# Designing a nanobody against a Roadblock/LAMTOR2 domain

The target, a Roadblock/LAMTOR2 domain-containing protein from Oceanospirillaceae: MSDLLGSVDKEGLVLCSCVLKGKQVVTSSFGKKVRNHETIAKQTFSYIFLNVSKHKSKHNEAHLEIGDKRLSGFLLKADTVLVCLSDKETSVTQVRAHIKQIQSKVLQAEVERMLA

The starting nanobody: QVQLVETGGGLVQAGGSLRLSCAASGRTSGIVLMAWFRQAPGTEREFVALIFDDGDAAYADSVKGRFVISRDNDKNMAYLQMNSLKSEDTAIYYCGAQNDFGDDITIRLEELDYWGQGTQVTVSS

Predicted structure:
């Protein structure tokens, strides 16, 4: 569990991360000081990417900025979203590039967790 | 194209309750998110709570368990029930609303599409 997000979390780029499956957080490195950000991300990205009835993003990626932080959601497959927390000043392009490099690794780990 | 009007602010003793209302008018059919923010003098606008049109809600940690957001989609209203008020809750409370996301992939919660003019809440100790 923590090893999955150990590859996603990267000092200076991704402060912490979580995986949404359906509308539930199934793994997370969000600590208590950023629990609020995790909750906001869960509700927002579930609505954007996972709402079956009304609103689906045209994109596989969305971002939510609040305060000095950014929450970035990356749709890995139909029901699975990787969420990253970064400082607002961190480059979205660099975060995206980082996630692309490890995307198959994260998805494979999630599949193995589901099958376990 | 959307106007938001907050009501329900006022002066209340610590430990008391208030209920804020936000009425949306105009072209409201595209509103997917309504939110409450607050701003005390000398501070930046602070997120309080949000609610989507399906009823999903999220709260700032500072108000969780004390404040409840709700909405009535038929009336285009959002409400903020504020219980167990503290002097730290003193602020101007703003209602915000966000249109359907369209092509925009970034949502800035402090820069929603529409904002009301605010209502003052003052909690006396």
């Amino acid at each position: 569990m923590s090893d999955l997000l150990g590859s996603v979390d990267k000092e200076g780029l991704v402060l912490c991360s979580c995986v949404l499956k359906g509308k539930q957080v199934v793994t997370s490195s969000f600590g208590k000081k950023v629990r609020n950000h995790e909750t906001i991300a869960k509700q927002t990205f579930s609505y954007i990417f996972l709402n079956v009835s009304k609103h689906k993003s045209k994109h596989n990626e969305a971002h939510l900025e609040i305060g000095d932080k950014r929450l970035s959601g990356f749709l890995l497959k139909a029901d699975t979203v990787l969420v990253c927390l970064s400082d607002k000043e961190t480059s979205v392009t660099q975060v995206r590039a980082h996630i692309k490099q490890i995307q198959s690794k994260v998805l494979q780990a999630e599949v193995e967790r589901m099958l376990a | 194209q959307v106007q938001l009007v907050e009501t329900g602010g006022g002066l209340v003793q610590a430990g008391g309750s208030l209920r804020l209302s936000c009425a949306a008018s105009g072209r409201t059919s595209g509103i997917v998110l309504m939110a409450w923010f607050r701003q005390a003098p000398g501070t930046e606008r602070e997120f309080v709570a949000l609610i989507f049109d399906d009823g999903d809600a999220a709260y700032a940690d500072s108000v969780k368990g004390r404040f409840v957001i709700s909405r009535d989609n038929d009336k285009n209203m959002a409400y903020l029930q504020m219980n167990s008020l503290k002097s730290e809750d003193t602020a101007i409370y703003y209602c915000g609303a966000q249109n359907d996301f369209g092509d925009d992939i970034t949502i800035r919660l402090e820069e929603l599409d529409y904002w009301g003019q605010g209502t003052q809440v003052t909690v006396s100790s």

The site combines a helical face of the target, from Asn36 to Val52, with a strand from Glu61 to Ile66 and nearby loops. The nanobody's CDR1 and CDR2 loops meet the helical face, while CDR3 pairs with the strand. Residues are numbered sequentially along each chain, not by an antibody scheme.

All structures and outcomes here are computed predictions, not laboratory measurements. Each design edits the running best, initially the starting nanobody, and is compared with it.

## CDR2 and CDR3 across the site

Q: What comes of changing aspartate 54 to tyrosine, alanine 58 to serine and leucine 109 to valine?

A: A predicted loss, with no reliable pose. The original side chains rest on the target's Tyr47, Thr39/Ile40 and Leu64/Ile66, respectively. Disturbing any of these largely nonpolar contacts could be responsible.

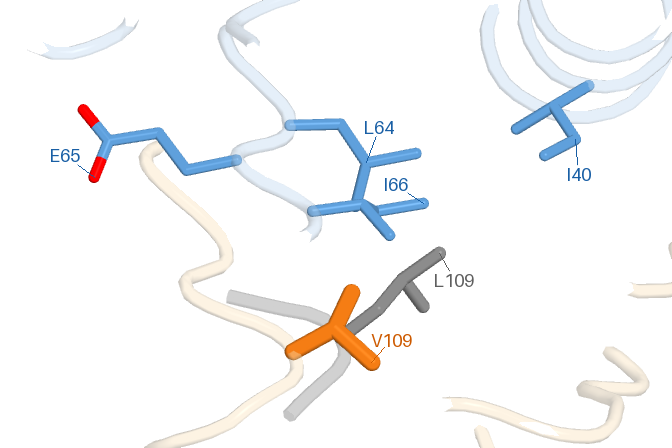
Leucine 109 to valine near target Leu64 and Ile66, with the old side chain gray, the new one orange and target residues blue. In every panel, a dashed line is a polar contact in that particular model; the description keeps to bonds found in a majority of the models.

Q: How about aspartate 56 to glycine, tyrosine 59 to leucine and aspartate 100 to glutamate?

A: The prediction is essentially unchanged. Gly56 gives up a salt bridge to target Lys23, suggesting that this pairing is dispensable. Binder positions 59 and 100 only graze the target, before and after.

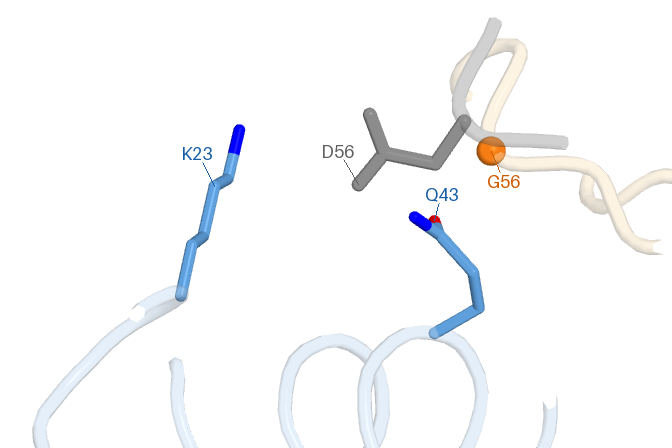
Aspartate 56 to glycine near target Lys23 and Gln43.

Q: What about aspartate 53 to serine, phenylalanine 101 to leucine and isoleucine 105 to valine?

A: Again, no real predicted change. Ser53 still hydrogen-bonds to target Tyr47, though the salt bridge to target Lys54 goes. Leu101 still touches target Ile48, and Val105 keeps the backbone bond to target His63. The starting nanobody stays the running best.

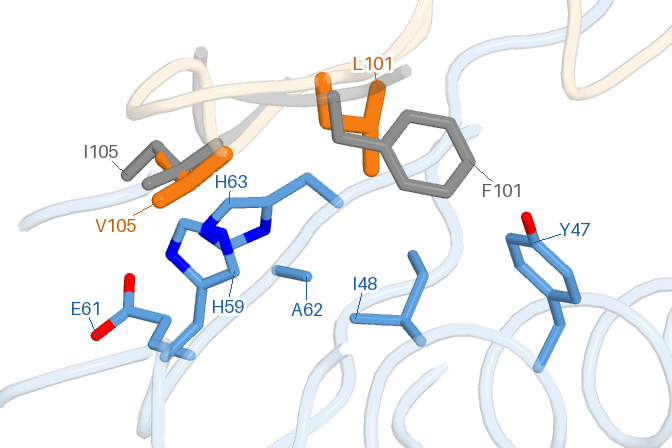
Isoleucine 105 to valine and phenylalanine 101 to leucine near target Ile48, His59 and His63.

## CDR3 along the strand and helix

Q: What does glutamate 110 to lysine do?

A: It brings a large predicted loss, and no dependable pose. Glu110 lies against target Ile66 and hydrogen-bonds to the backbone of target Gly67. Lysine reverses the charge and cannot accept a hydrogen bond, either of which may matter.

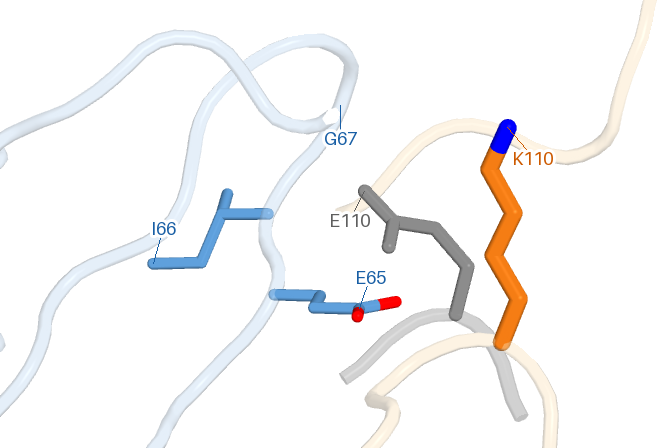
Glutamate 110 to lysine near target Ile66 and Gly67.

Q: And aspartate 103 to serine with isoleucine 107 to aspartate?

A: The predicted loss is large, and the model cannot place the binder with confidence. Asp103 only brushes target His59, whereas Ile107 covers target Leu64 and makes backbone bonds to target His63 and Glu65. Burying a charge there is the likelier cause.

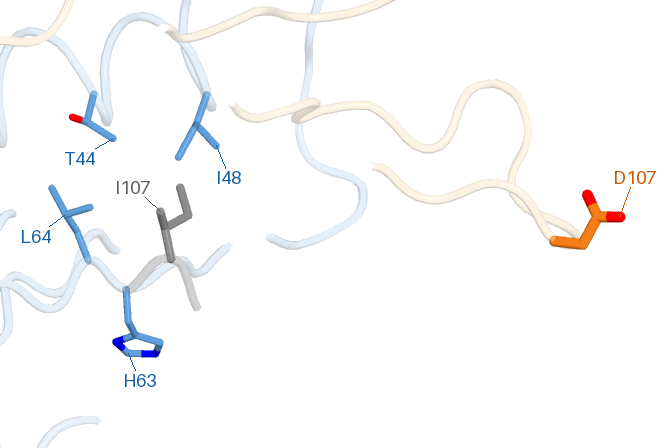
Isoleucine 107 to aspartate, laid onto the earlier pose, near target Ile48 and Leu64.

Q: What happens with aspartate 100 to glutamate and phenylalanine 101 to leucine?

A: A predicted gain makes this the running best. Glu100 has no steady contact, and Leu101 leaves target Tyr47 but keeps target Ile48. Binder Gly102 gains a backbone bond to target His59, and binder Ile105 reaches target Glu61, so the loop may settle better. Both edits appear in earlier neutral designs, and neither can take sole credit.

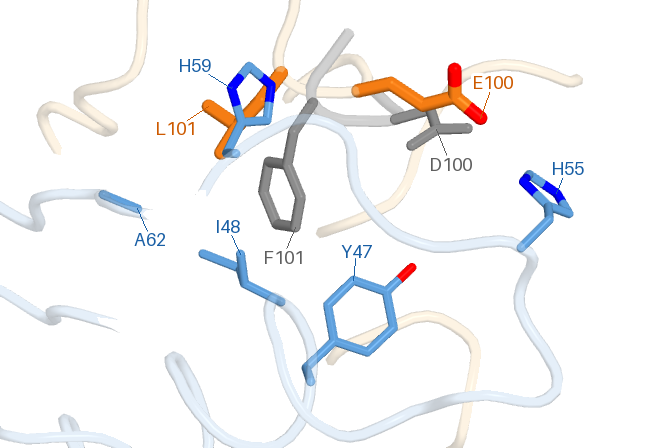
Phenylalanine 101 to leucine and aspartate 100 to glutamate near target Tyr47, Ile48 and His55.

Q: How does leucine 101 to glutamine fare?

A: It gives a predicted loss. Gln101 loses touch with target Ile48, and binder Gly102 loses its new bond. This spot appears to prefer a nonpolar side chain, such as leucine or phenylalanine.

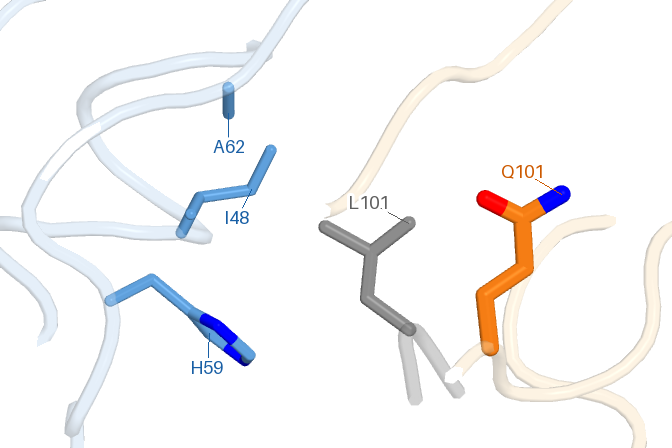
Leucine 101 to glutamine near target Ile48.

## Around target Tyr47 and the strand

Q: What follows from aspartate 53 to tryptophan and threonine 106 to serine?

A: A large predicted loss, without a trustworthy pose. Asp53 bonds to the target's Tyr47 and Lys54, while Thr106 lies against its His63 and Glu65. Since serine is tolerated at 53, tryptophan may be too bulky, though trimming Thr106 could contribute.

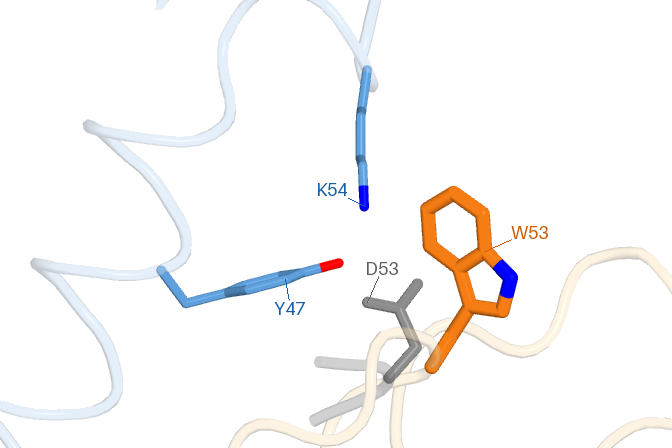
Aspartate 53 to tryptophan near target Tyr47 and Lys54.

Q: What about valine 32 to threonine, phenylalanine 52 to isoleucine and isoleucine 105 to phenylalanine?

A: Together they produce a predicted loss. Thr32 and Ile52 still touch target Tyr47, but Ile52 no longer reaches target Thr44. Phe105 shifts its side-chain contacts from the target's Glu61 and His63 to its Val52 and Ala62, and binder Gly102 loses its bond. The blame cannot be divided.

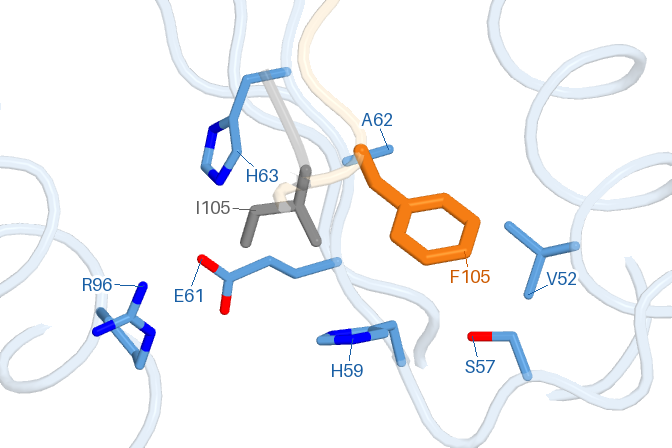
Isoleucine 105 to phenylalanine near target Val52, His59 and Ala62.

Q: And tyrosine 59 to phenylalanine with leucine 109 to aspartate?

A: The result is a large predicted loss, with the pose uncertain. Binder Tyr59 bonds to target Asn36 through its backbone, which phenylalanine could also do. Suspicion falls on Asp109, which puts a charge where leucine covers target Leu64 and Ile66.

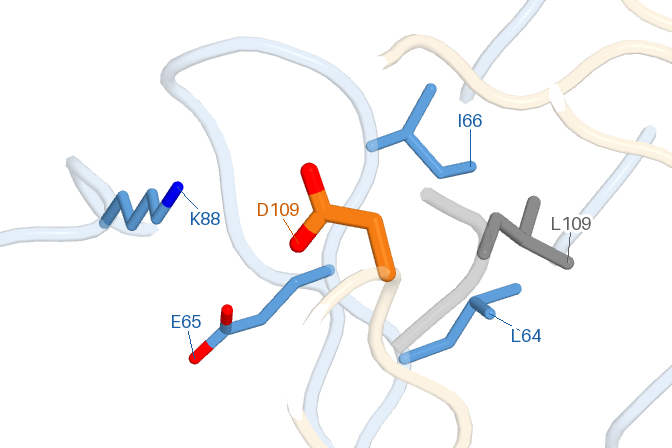
Leucine 109 to aspartate near target Leu64, Glu65 and Ile66.

Q: What does glutamate 110 to asparagine do?

A: It comes out as a predicted loss. Asn110 keeps the bond to target Gly67 but loses contact with target Ile66. Alongside the lysine result, this suggests that glutamate's length or charge matters beyond the hydrogen bond.

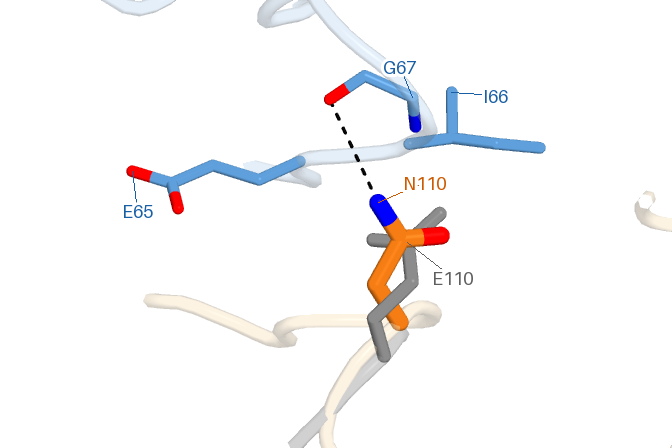
Glutamate 110 to asparagine near target Ile66 and Gly67.

## The helical face and neighboring loop

Q: How does aspartate 54 to asparagine fare?

A: It yields a predicted gain and becomes the running best. Both side chains lie against target Tyr47, and binder Asp56 regains its salt bridge to target Lys23. The contacts do not clearly explain the gain, though a neutral amide may be easier to bury against the ring.

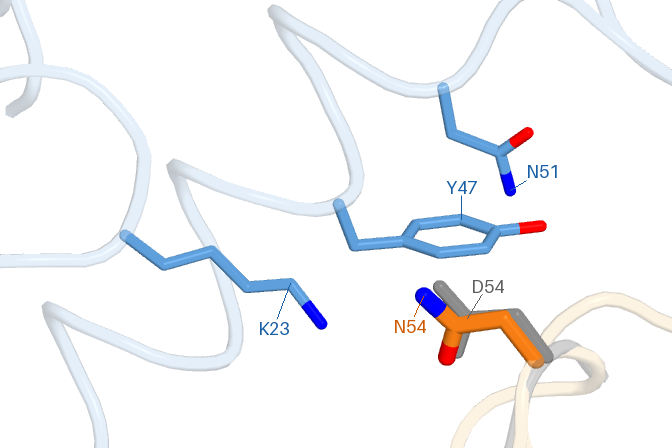
Aspartate 54 to asparagine near target Lys23, Tyr47 and Asn51.

Q: What comes of phenylalanine 52 to tyrosine, glycine 102 to tyrosine and leucine 109 to alanine?

A: The prediction holds level, so the running best stands. Tyr52 adds a hydrogen bond to target Thr44, while Tyr102 loses the backbone bond to target His59. Ala109 gives up target Leu64 but retains target Ile66 and the strand pairing. These effects may cancel.

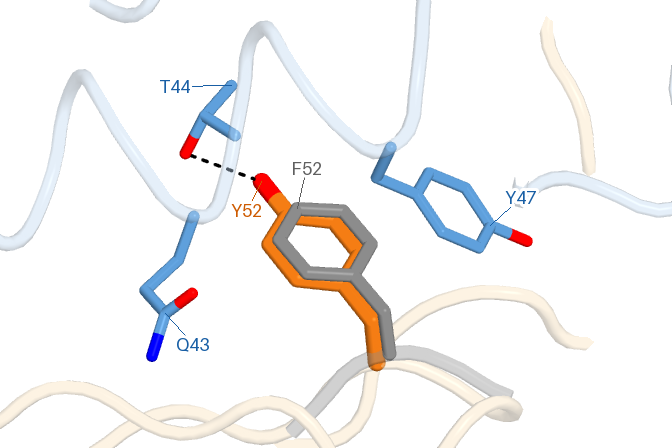
Phenylalanine 52 to tyrosine near target Thr44 and Tyr47.

Q: What about valine 32 to tryptophan, aspartate 56 to serine and alanine 57 to histidine?

A: This is a predicted gain, and all three carry forward. Trp32 keeps target Tyr47 and trades target His55 for Asn51, which it both touches and hydrogen-bonds. Ser56 loses the salt bridge to target Lys23, and His57 loses a backbone bond to target Gln43. Elsewhere, binder Phe52 reaches target Ile48 and binder Leu101 reaches target Asn51. The broad tryptophan ring plausibly helps, but it is not tested alone.

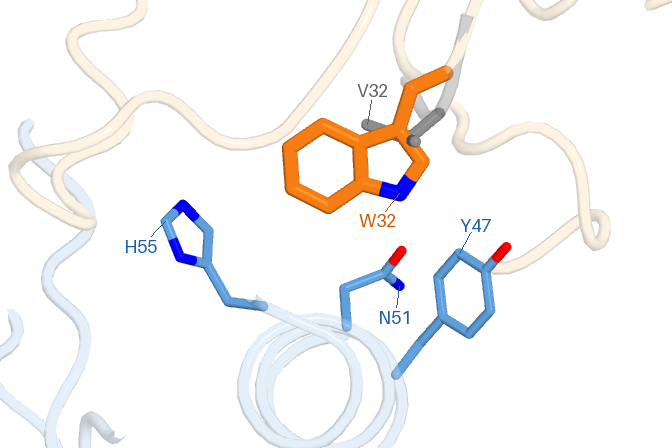
Valine 32 to tryptophan near target Tyr47, Asn51 and His55.

Q: What does phenylalanine 52 to isoleucine do alone?

A: A predicted loss follows. Ile52 keeps the target's Thr44 and Tyr47 but swaps its Ile48 for Gln43, and binder Trp32 lets go of target Asn51. An aromatic ring seems to fill this space better than a short, branched chain.

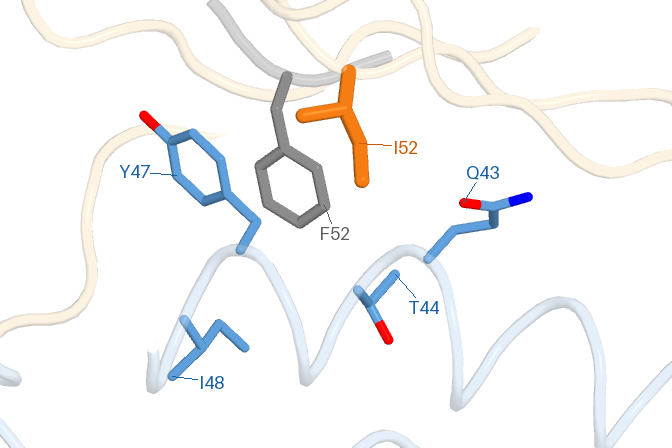
Phenylalanine 52 to isoleucine near target Thr44, Tyr47 and Ile48.

Q: And glycine 102 to asparagine?

A: There is little predicted change, and the edit is not kept. Asn102 loses the backbone bond that glycine now makes to target His55, and binder Trp32 loses its bond to target Asn51. A new salt bridge from binder Glu100 to target Lys54 may compensate.

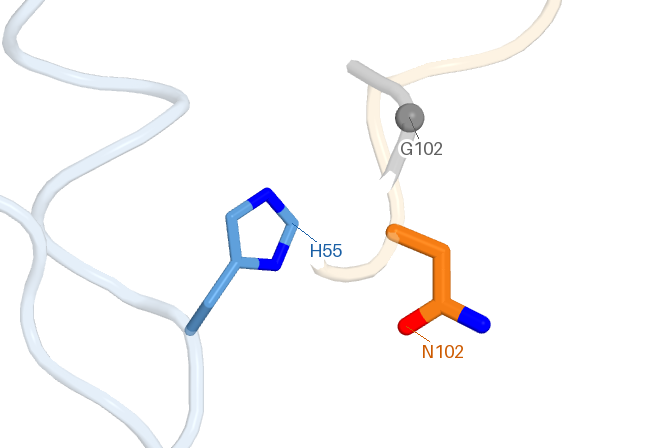
Glycine 102 to asparagine near target His55, with the old binder laid onto the new pose.

Q: What happens with phenylalanine 52 to tyrosine and tyrosine 59 to histidine?

A: The pair gives a predicted loss. Tyr52 again bonds to target Thr44 but misses target Ile48, and binder Trp32 parts from target Asn51. Binder His59 and Lys64 fail to keep the bonds to target Asn36. Either edit could be responsible.

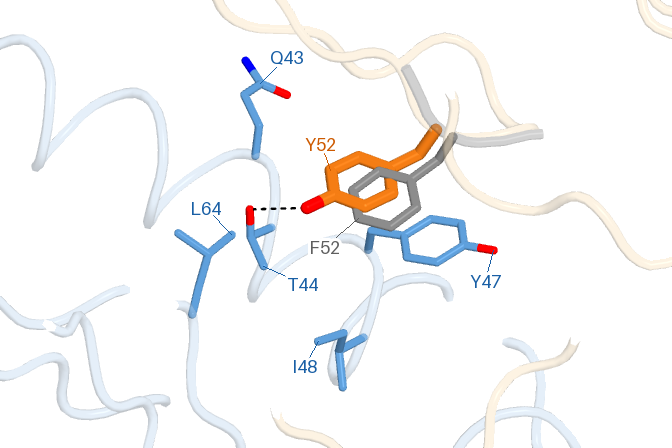
Phenylalanine 52 to tyrosine near target Thr44, Tyr47 and Ile48.

## What this target wants

The overall best carries Trp32, Asn54, Ser56, His57, Glu100 and Leu101. It is a large predicted gain over the start, with a confidently modelled interface.

Its sequence: QVQLVETGGGLVQAGGSLRLSCAASGRTSGIWLMAWFRQAPGTEREFVALIFDNGSHAYADSVKGRFVISRDNDKNMAYLQMNSLKSEDTAIYYCGAQNELGDDITIRLEELDYWGQGTQVTVSS

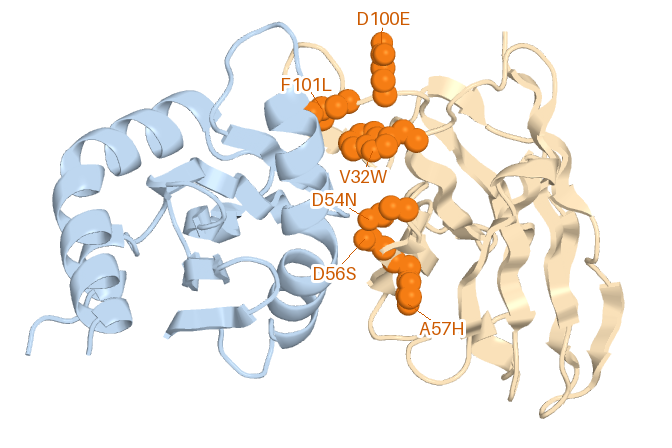
The final complex, with the target pale blue, the binder pale orange and side chains that differ from the start as orange spheres.

Along the target's strand, the predictions favor backbone pairing through binder positions 105, 107 and 109. They favor nonpolar side chains at 107 and 109 over target Leu64 and Ile66, and glutamate at 110 beside target Gly67.

On the helical face, they favor binder Phe52 against target Thr44, Tyr47 and Ile48, a compact hydrogen-bonding residue at 53, neutral asparagine at 54 and nonpolar leucine at 101. Binder Trp32, reaching target Asn51, is favored as part of a combined edit.

The predictions argue against lysine or asparagine at binder position 110, glutamine at 101 and isoleucine at 52. On evidence from combined edits, they also discourage aspartate at 107 or 109 and tryptophan at 53.